# Fitting an antibody to the helices of FliT

How can one binder satisfy both oily and charged surfaces? The site on the bacterial flagellar protein FliT is largely helical, and it mixes hydrophobic side chains with acidic and basic ones. Covering a hydrophobic patch generally pays, whereas burying a charge is costly unless a partner replaces the water around it.

Target sequence: MELDVTKVMILLQRRYGSIREIDRLTKELEEAFARGDEVSAAMLLEMRAEEMAKNDNYTEEIWQLAGSDKAALQKLRRLMTSDPAEAQGQNAEEKKVYEIRQRTQILLDKIRKTDQRMNRRVAREKSYYGAEPGVRRPAGV

Starting antibody Fv: VH: QVQLVQSGAEVKKPGASVKVSCKAFGYNFLLSYMHWVRQAPGQGLEWVGWILPINGSTRYAQKFQGRVTMTRDTSISTAYMELSRLRSDDTAVYYCARAVDLGPSILDSWGQGTMVTVSS VL: DIQMTQSPSSVSASVGDRVTIACQASQYIGIRLNWYQQRPGKAPQLLIYKAYTLQSGVPSRFSGSGSGTDFTLTINSLQPEDFATYYCQQYKDNSVTFGGGTKLEIK

Predicted structure:
Amino acid sequence: MELDVTKVMILLQRRYGSIREIDRLTKELEEAFARGDEVSAAMLLEMRAEEMAKNDNYTEEIWQLAGSDKAALQKLRRLMTSDPAEAQGQNAEEKKVYEIRQRTQILLDKIRKTDQRMNRRVAREKSYYGAEPGVRRPAGV
Amino acid sequence: QVQLVQSGAEVKKPGASVKVSCKAFGYNFLLSYMHWVRQAPGQGLEWVGWILPINGSTRYAQKFQGRVTMTRDTSISTAYMELSRLRSDDTAVYYCARAVDLGPSILDSWGQGTMVTVSS
Amino acid sequence: DIQMTQSPSSVSASVGDRVTIACQASQYIGIRLNWYQQRPGKAPQLLIYKAYTLQSGVPSRFSGSGSGTDFTLTINSLQPEDFATYYCQQYKDNSVTFGGGTKLEIK
């Protein structure tokens, strides 16, 4: 049975949409955390985790498209694991698959950088305050 | 550099409780799941559960449900695991481990382990 | 609960050998599988996550493959530091199960 490359492309686009939502939630999480809004930050982290699970479900759906067909699995493996910046699509649909994968990688790199920024900010913040008795500090200490 | 530093070894009698601590450094303690994993002498790894520090939510392996409690103190970036009604087969090294990148249960940093010995 | 079965439970090999270690899940887990290395007396260390992605700093002689229920860790050209115990771990639905481990010993 031939792999339905159109369906691969559709699922990759939906997965990309889910990753865009993760990016939006990550930016909101960074803003909430920066202003000390721990209630909003906790909610956003949970919403982000739900969207990550949705993202993984799309990846599973894509791999299920090959079923047990060896030829379909080989083609799907090429489409999903080749470097999208260098891979040569054999037709317009395959070229679109690699375009979506490349766009996805760029967005994932952006999200990763934001996560790393949040991790470093918290480490620095724990060293900033001196909860010294009797010394007044500005808000945000 | 992410670092997880655990409390020292404990010797307990059957029926007692033990509380192990894990102090976190070098990352956002609030935004990554903290897991507890144990290893009996000569045996494999066994998951105990996780806590999400920002809201205190937990999930425990069914085997430990009713005997384990995971807590945290966000002011000192420290997670705790308490195991009650100890028996000899609870003798193990208990590890804390954190999930990577504000994400799922991919455990990229581990504490040094805390030996808990349960003997009569 | 999802059971994780590793095989073999132990393997003897020489420096320079190629070794494969298998891990099977009792139900479909997609790519939600990690591999850990544990040297004697040390905590485990993450090698591979999401079935085939190498953790930063892990040598390229390590590779992971598989999806669904059947997974493989491959070590090409074994080095002395690779003699350790290896564990697979699933994380479907944000729960965790480890495989029983595979001890890799020098021949």
């Amino acid at each position: 049975m031939e792999l339905d490359v159109t369906k691969v492309m559709i699922l990759l686009q939906r997965r990309y949409g889910s990753i865009r939502e993760i990016d939006r939630l990550t930016k909101e999480l960074e803003e909430a955390f920066a202003r000390g809004d721990e209630v909003s930050a906790a909610m956003l982290l949970e919403m982000r985790a739900e969207e990550m699970a949705k993202n993984d479900n799309y990846t599973e759906e894509i791999w299920q498209l090959a079923g047990s067909d060896k030829a379909a699995l080989q083609k799907l493996r090429r489409l999903m694991t080749s470097d999208p910046a260098e891979a040569q699509g054999q037709n317009a649909e395959e070229k679109k698959v690699y375009e979506i994968r490349q766009r996805t990688q760029i967005l994932l790199d952006k999200i990763r950088k934001t996560d790393q920024r949040m991790n470093r900010r918290v480490a620095r913040e724990k060293s900033y305050y001196g909860a010294e008795p009797g010394v007044r500090r500005p808000a945000g200490v | 550099q992410v670092q997880l530093v655990q409390s020292g070894a404990e010797v307990k009698k059957p029926g007692a409780s033990v509380k192990v601590s894990c102090k976190a450094f070098g990352y956002n303690f609030l935004l990554s799941y903290m897991h507890w994993v144990r290893q009996a002498p000569g045996q494999g790894l066994e998951w105990v559960g996780w806590i999400l520090p920002i809201n205190g939510s937990t999930r425990y392996a069914q085997k430990f449900q009713g005997r384990v409690t995971m807590t945290r103190d966000t002011s000192i970036s420290t997670a705790y695991m308490e195991l009650s009604r100890l028996r000899s087969d609870d003798t193990a090294v208990y590890y804390c481990a954190r999930a990577v990148d504000l994400g799922p249960s991919i455990l990229d940093s581990w504490g040094q382990g805390t030996m808990v010995t349960v003997s009569s | 609960d999802i059971q994780m079965t590793q095989s073999p439970s132990s393997v003897s090999a020489s420096v320079g050998d190629r070794v494969t270690i298998a891990c099977q899940a009792s139900q479909y887990i997609g790519i939600r599988l990690n591999w850990y290395q544990q040297r004697p007396g040390k905590a485990p260390q993450l090698l591979i996550y999401k079935a085939y992605t190498l953790q930063s700093g892990v040598p390229s002689r390590f590779s992971g493959s598989g999806s669904g229920t059947d997974f493989t860790l491959t070590i090409n050209s074994l080095q002395p530091e690779d003699f350790a115990t290896y564990y697979c771990q699933q994380y479907k639905d944000n729960s965790v199960t480890f495989g029983g481990g595979t001890k890799l010993e020098i021949k």

All structures and binding effects here are computed predictions, not experimental findings. Binder residues carry H: for the heavy chain or L: for the light, and target residues have no prefix. Numbering is sequential along each chain.

## Candidate 1

Is H:G26→L expected to increase affinity for FliT?

Result: No, essentially no change is expected. Neither glycine nor leucine at this CDR-H1 position makes lasting contact, so the added hydrocarbon has little to cover. Elsewhere, L:Y28 gains a hydrogen bond to Q64. The starting design remains the running best.

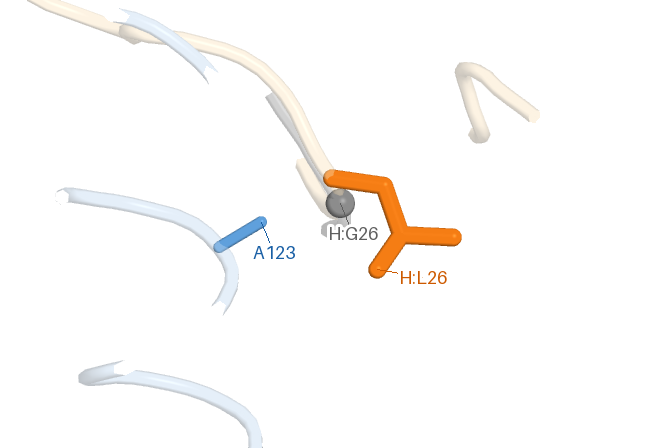
H:G26→L near A123, with the old side chain gray, the new one orange and target residues blue. In every panel, a dashed line is a polar contact in that particular model; the discussion ignores those that don't recur across predictions.

## Candidate 2

What is the predicted binding consequence of H:D101→G?

Result: None. The CDR-H3 aspartate only grazes R48 and D115, while glycine hydrogen-bonds to R48 through its backbone. L:Y28 also bonds to Q64, and L:Y52 meets T81. These gains bring no clear advantage, and the edit is dropped.

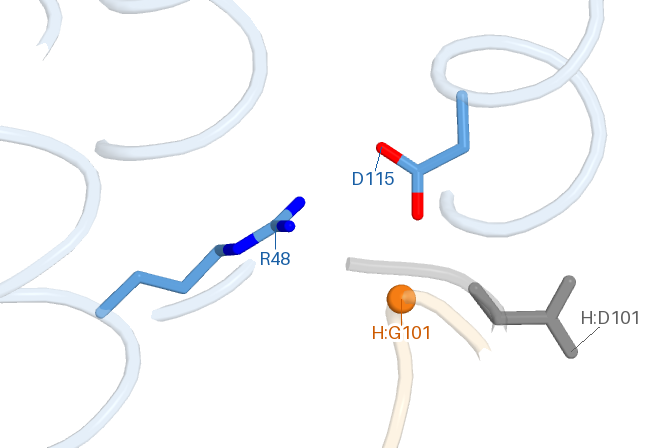
H:D101→G with target residues R48 and D115.

## Candidate 3

Does H:I54→V gain or lose predicted affinity compared with the running best?

Result: It is predicted to gain affinity, and the edit is kept. Isoleucine in CDR-H2 rests against A42; valine, one carbon smaller, touches both E38 and A42. H:L52 also reaches A42, and H:D101 hydrogen-bonds to N119. The smaller branched side chain may let the loop settle closer to the helix.

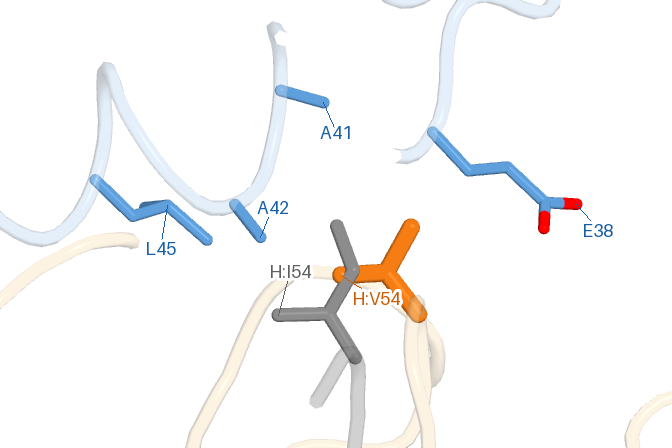
H:I54→V with E38, A41, A42 and L45.

## Candidate 4

Do H:L31→A and H:D101→A together hurt predicted binding?

Result: No, they are predicted to help, and both carry forward. Alanine at H:31 in CDR-H1 keeps leucine's contacts with F33 and L45. H:101 trades its hydrogen bond to N119 for a backbone bond to R48.

The binder shifts, giving L:R32 a salt bridge to E60 and L:Y28 a hydrogen bond to Q64. Meanwhile H:L52 leaves A42, and H:L102 loses its L45 contact and its backbone bond to R48. Less bulk may allow better seating overall, but neither edit can be credited alone.

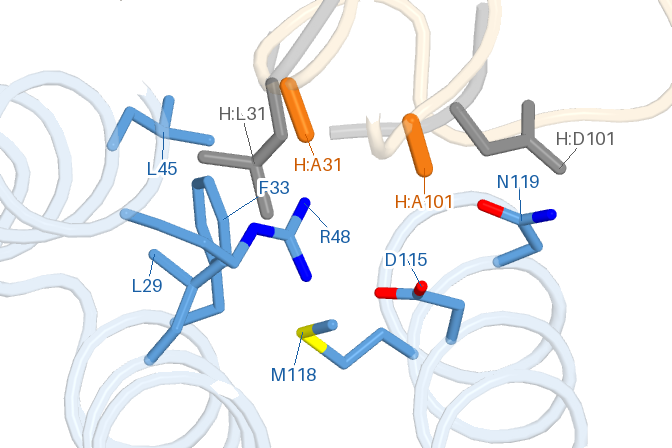
H:L31→A and H:D101→A with F33, L45, R48 and N119.

## Candidate 5

Is H:G26→Y with L:R32→E expected to increase affinity?

Result: No, a large decrease is expected, and neither edit is kept. Arginine in CDR-L1 hydrogen-bonds to N57 and pairs with E60. Glutamate loses both links and puts a negative charge near D56, and the binder moves. Since H:26 still has no stable contact, the charge reversal is the likelier cause.

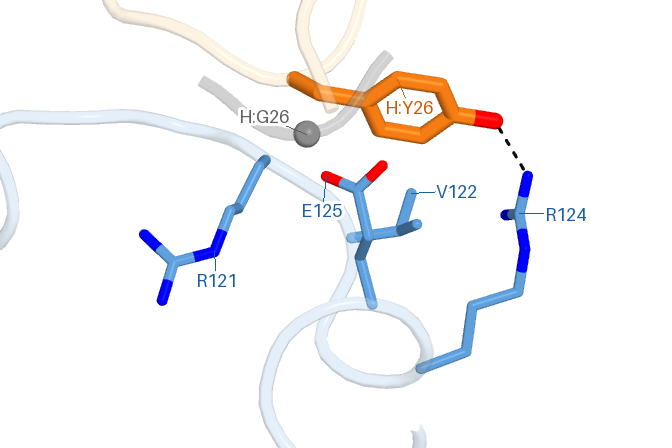
H:G26→Y with R121, V122, R124 and E125.

## Candidate 6

Which word describes the modelled effect on binding of H:N28→I with H:N55→M?

Result: Decline. The predicted loss is large, and the pair is discarded. Isoleucine at H:28 in CDR-H1 retains the backbone bond to N119 and the contacts with N119 and V122, adding F33 and M118. Methionine at H:55 in CDR-H2 lies against A42, as asparagine does. H:T74 loses a backbone bond to K126, but the contacts do not readily explain so steep a fall.

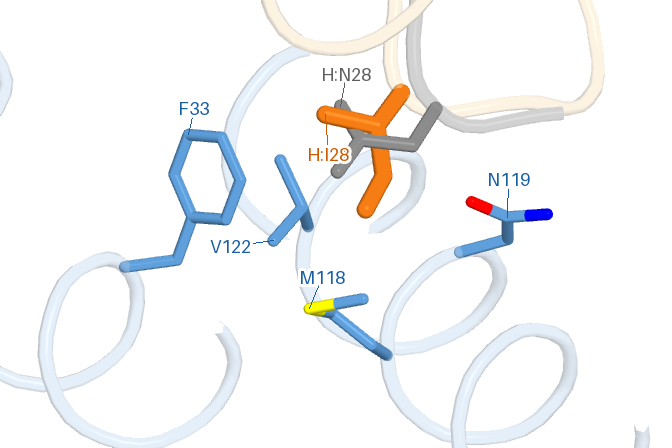
H:N28→I with F33, M118, N119 and V122.

## Candidate 7

Is H:S57→N predicted to gain or lose affinity against the running best?

Result: Neither; predicted affinity is about conserved. Serine in CDR-H2 has no steady partner, and asparagine merely brushes E46, probably too lightly to matter. H:A31 loses contact with L45. Serine stays.

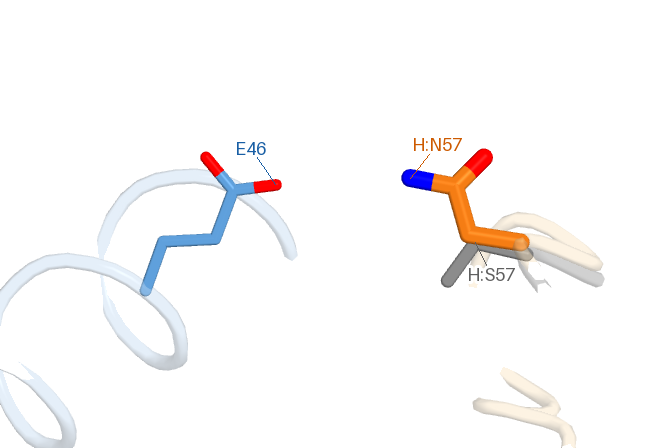
H:S57→N beside E46.

## Candidate 8

Does L:S95→A hurt modelled binding?

Result: No, modelled binding is essentially unchanged. Neither residue at this CDR-L3 position engages FliT, so the hydroxyl appears dispensable. Elsewhere, H:S77 replaces the H:T74 backbone in bonding to K126, and H:A31 leaves L45. The edit is not retained.

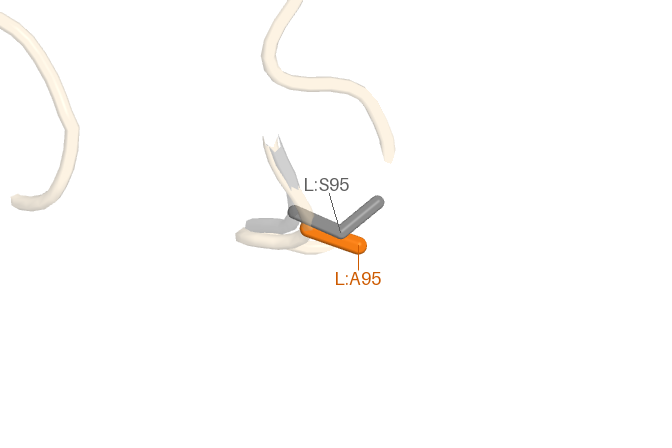
L:S95→A, with no target residue close enough to draw.

## Candidate 9

Is H:L30→T with L:R32→Y expected to raise affinity?

Result: No, a sharp decrease is expected, so the running best stands. Leucine in CDR-H1 sits against F33, whereas threonine only skims F33 and L45. Tyrosine leans on D56 but loses arginine's links to N57 and E60, and the binder repositions. Weaker hydrophobic contact, lost charge pairing or both could be responsible.

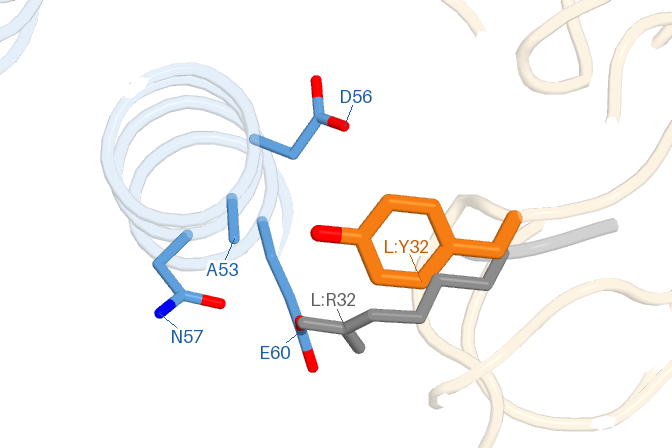
L:R32→Y with A53, D56, N57 and E60.

## Candidate 10

What effect on binding is computed for L:T53→N?

Result: None. One small polar residue replaces another in CDR-L2, and neither holds a contact with FliT. Neighboring L:Y52 comes to rest on T81 without evident benefit. The running best is unchanged.

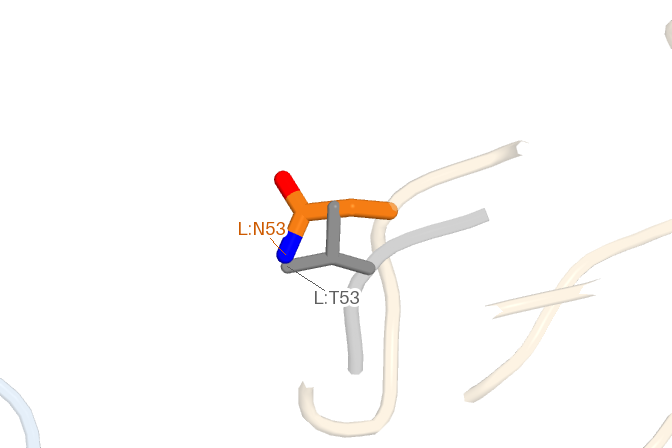
L:T53→N, with no target residue near enough to show.

## Candidate 11

Does H:A31→L with H:A101→N gain or lose predicted affinity?

Result: It is predicted to lose affinity, so both alanines stay. Leucine keeps F33 but exchanges L45 for the target's L29 and M118. Asparagine retains the backbone bond to R48 and adds a hydrogen bond to N119. As the binder shifts, H:N55 bonds to E46, while the bonds from H:T74 to K126 and from L:Y28 to E60 disappear. The larger pair may win local contacts at the expense of overall fit.

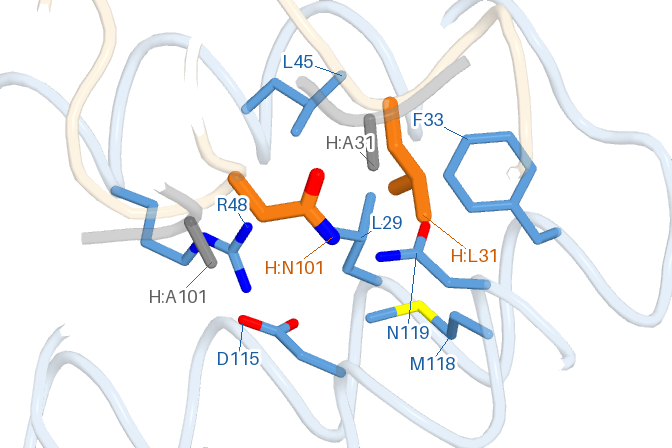
H:A31→L and H:A101→N with target residues L29, F33, R48, M118 and N119.

## Candidate 12

Do L:I31→N and L:K50→I hurt predicted binding?

Result: Yes, predicted binding suffers greatly, and both are dropped. Isoleucine at L:31 in CDR-L1 lies against T59 and E60, while asparagine scarcely reaches T59. Lysine in CDR-L2 touches D56 and forms a salt bridge with it; its uncharged replacement finds no partner. Both edits remove contacts with the same acidic stretch, and their effects cannot be separated.

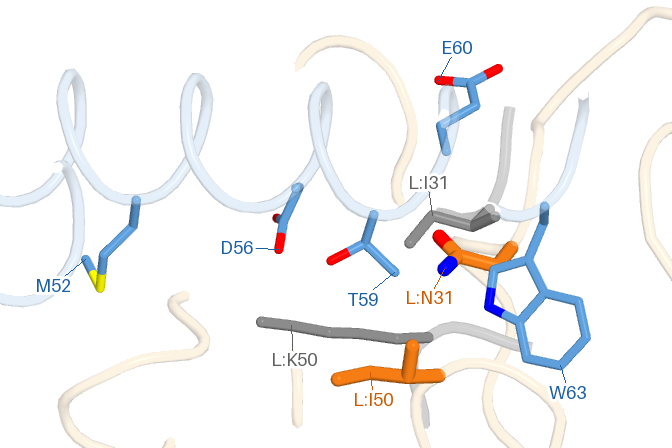
L:I31→N and L:K50→I with D56, T59 and E60.

## Candidate 13

Is an affinity increase expected from H:A31→V with L:R32→F?

Result: No, a large decrease is expected, and neither edit carries forward. Valine preserves alanine's contacts with F33 and L45. Phenylalanine rests on D56 but cannot supply arginine's hydrogen bond to N57 or salt bridge to E60. H:L102 also loses contact with R48. All three replacements of L:R32 fare badly, which implicates the loss of arginine, although each comes with a second edit.

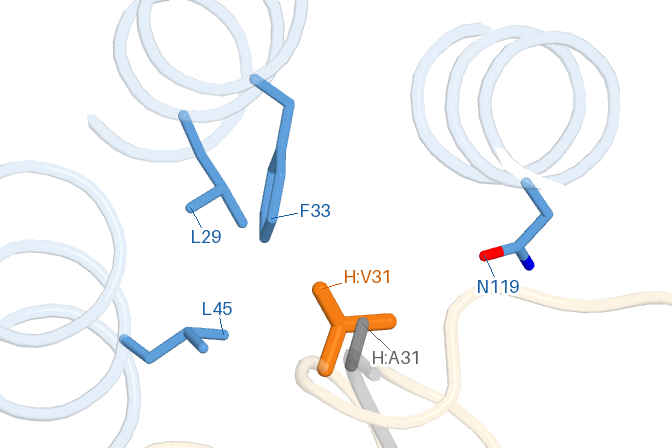
H:A31→V with target residues L29, F33, L45 and N119.

## Candidate 14

What verdict sums up the predicted binding consequence of H:V100→D with L:T53→N?

Result: Improvement. Both edits join the running best. Valine in CDR-H3 makes no stable contact, whereas aspartate forms a salt bridge with R112. H:L102 also meets R112 and L:Y91 hydrogen-bonds to D56, though H:A31 leaves L45. L:N53 still has no partner and is neutral alone in candidate 10, so the aspartate probably supplies the gain.

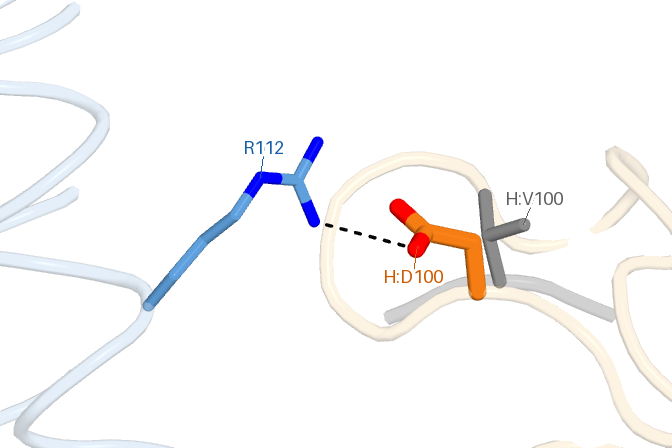
H:V100→D beside R112.

## Candidate 15

Does H:L30→K gain or lose affinity in the prediction?

Result: Neither; predicted affinity is roughly conserved, and leucine stays. Lysine keeps the F33 contact, presumably through its hydrocarbon stem, and adds contact and a salt bridge with E38. H:V54 also touches F33. The cost of stripping water from the charges may offset their attraction.

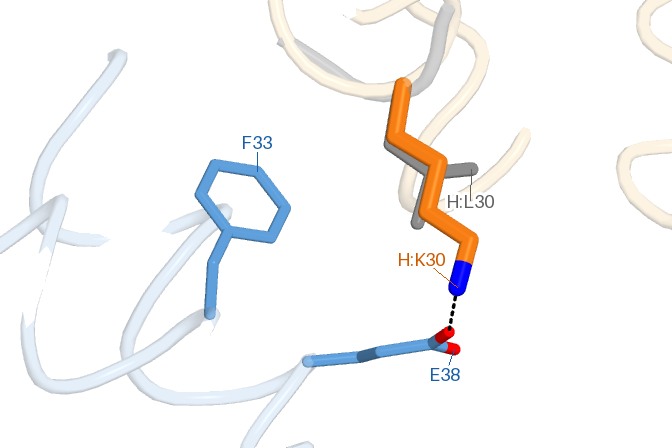
H:L30→K with F33 and E38.

## What FliT asks of a binder

Candidate 14 is the overall best, with predicted binding far better than the starting design's and a confidently modelled interface. It carries H:L31→A, H:I54→V, H:V100→D, H:D101→A and L:T53→N.

Final sequence: VH: QVQLVQSGAEVKKPGASVKVSCKAFGYNFLASYMHWVRQAPGQGLEWVGWILPVNGSTRYAQKFQGRVTMTRDTSISTAYMELSRLRSDDTAVYYCARADALGPSILDSWGQGTMVTVSS VL: DIQMTQSPSSVSASVGDRVTIACQASQYIGIRLNWYQQRPGKAPQLLIYKAYNLQSGVPSRFSGSGSGTDFTLTINSLQPEDFATYYCQQYKDNSVTFGGGTKLEIK

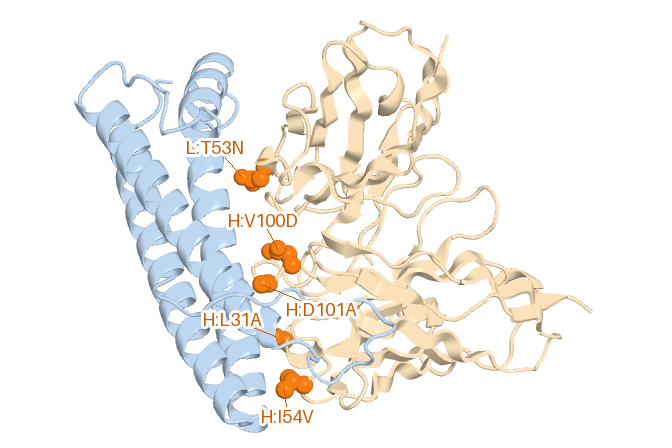
The final complex, with FliT pale blue, the binder pale orange and side chains that differ from the start as orange spheres.

Against F33, A42 and L45, the predictions favor hydrocarbon of modest bulk. H:L30 and H:A31 cover F33, H:L52 meets L45, and valine suits H:54 better than isoleucine. Lysine is tolerated at H:30, where it preserves the F33 contact. Alanines at H:31 and H:101 are favored as a pair, and the backbones of H:A101 and H:N28 bond to R48 and N119 respectively.

Elsewhere, the predictions favor complementary charges beside nonpolar contacts. Acidic H:D100 pairs with R112, while H:L102 lies against M52, I111 and R112. Basic L:R32 and L:K50 meet E60 and D56, with L:I31 covering D56 and T59. The tyrosines L:Y28, L:Y52 and L:Y91 add hydrogen bonds along that helix.

The changes to avoid are all inferred from paired edits: acidic or aromatic residues at L:32, losing L:I31 and L:K50 together, enlarging both alanines, and making both H:N28 and H:N55 hydrophobic. Extra contacts alone do not ensure better predicted binding, and single edits at positions that stay clear of FliT change little.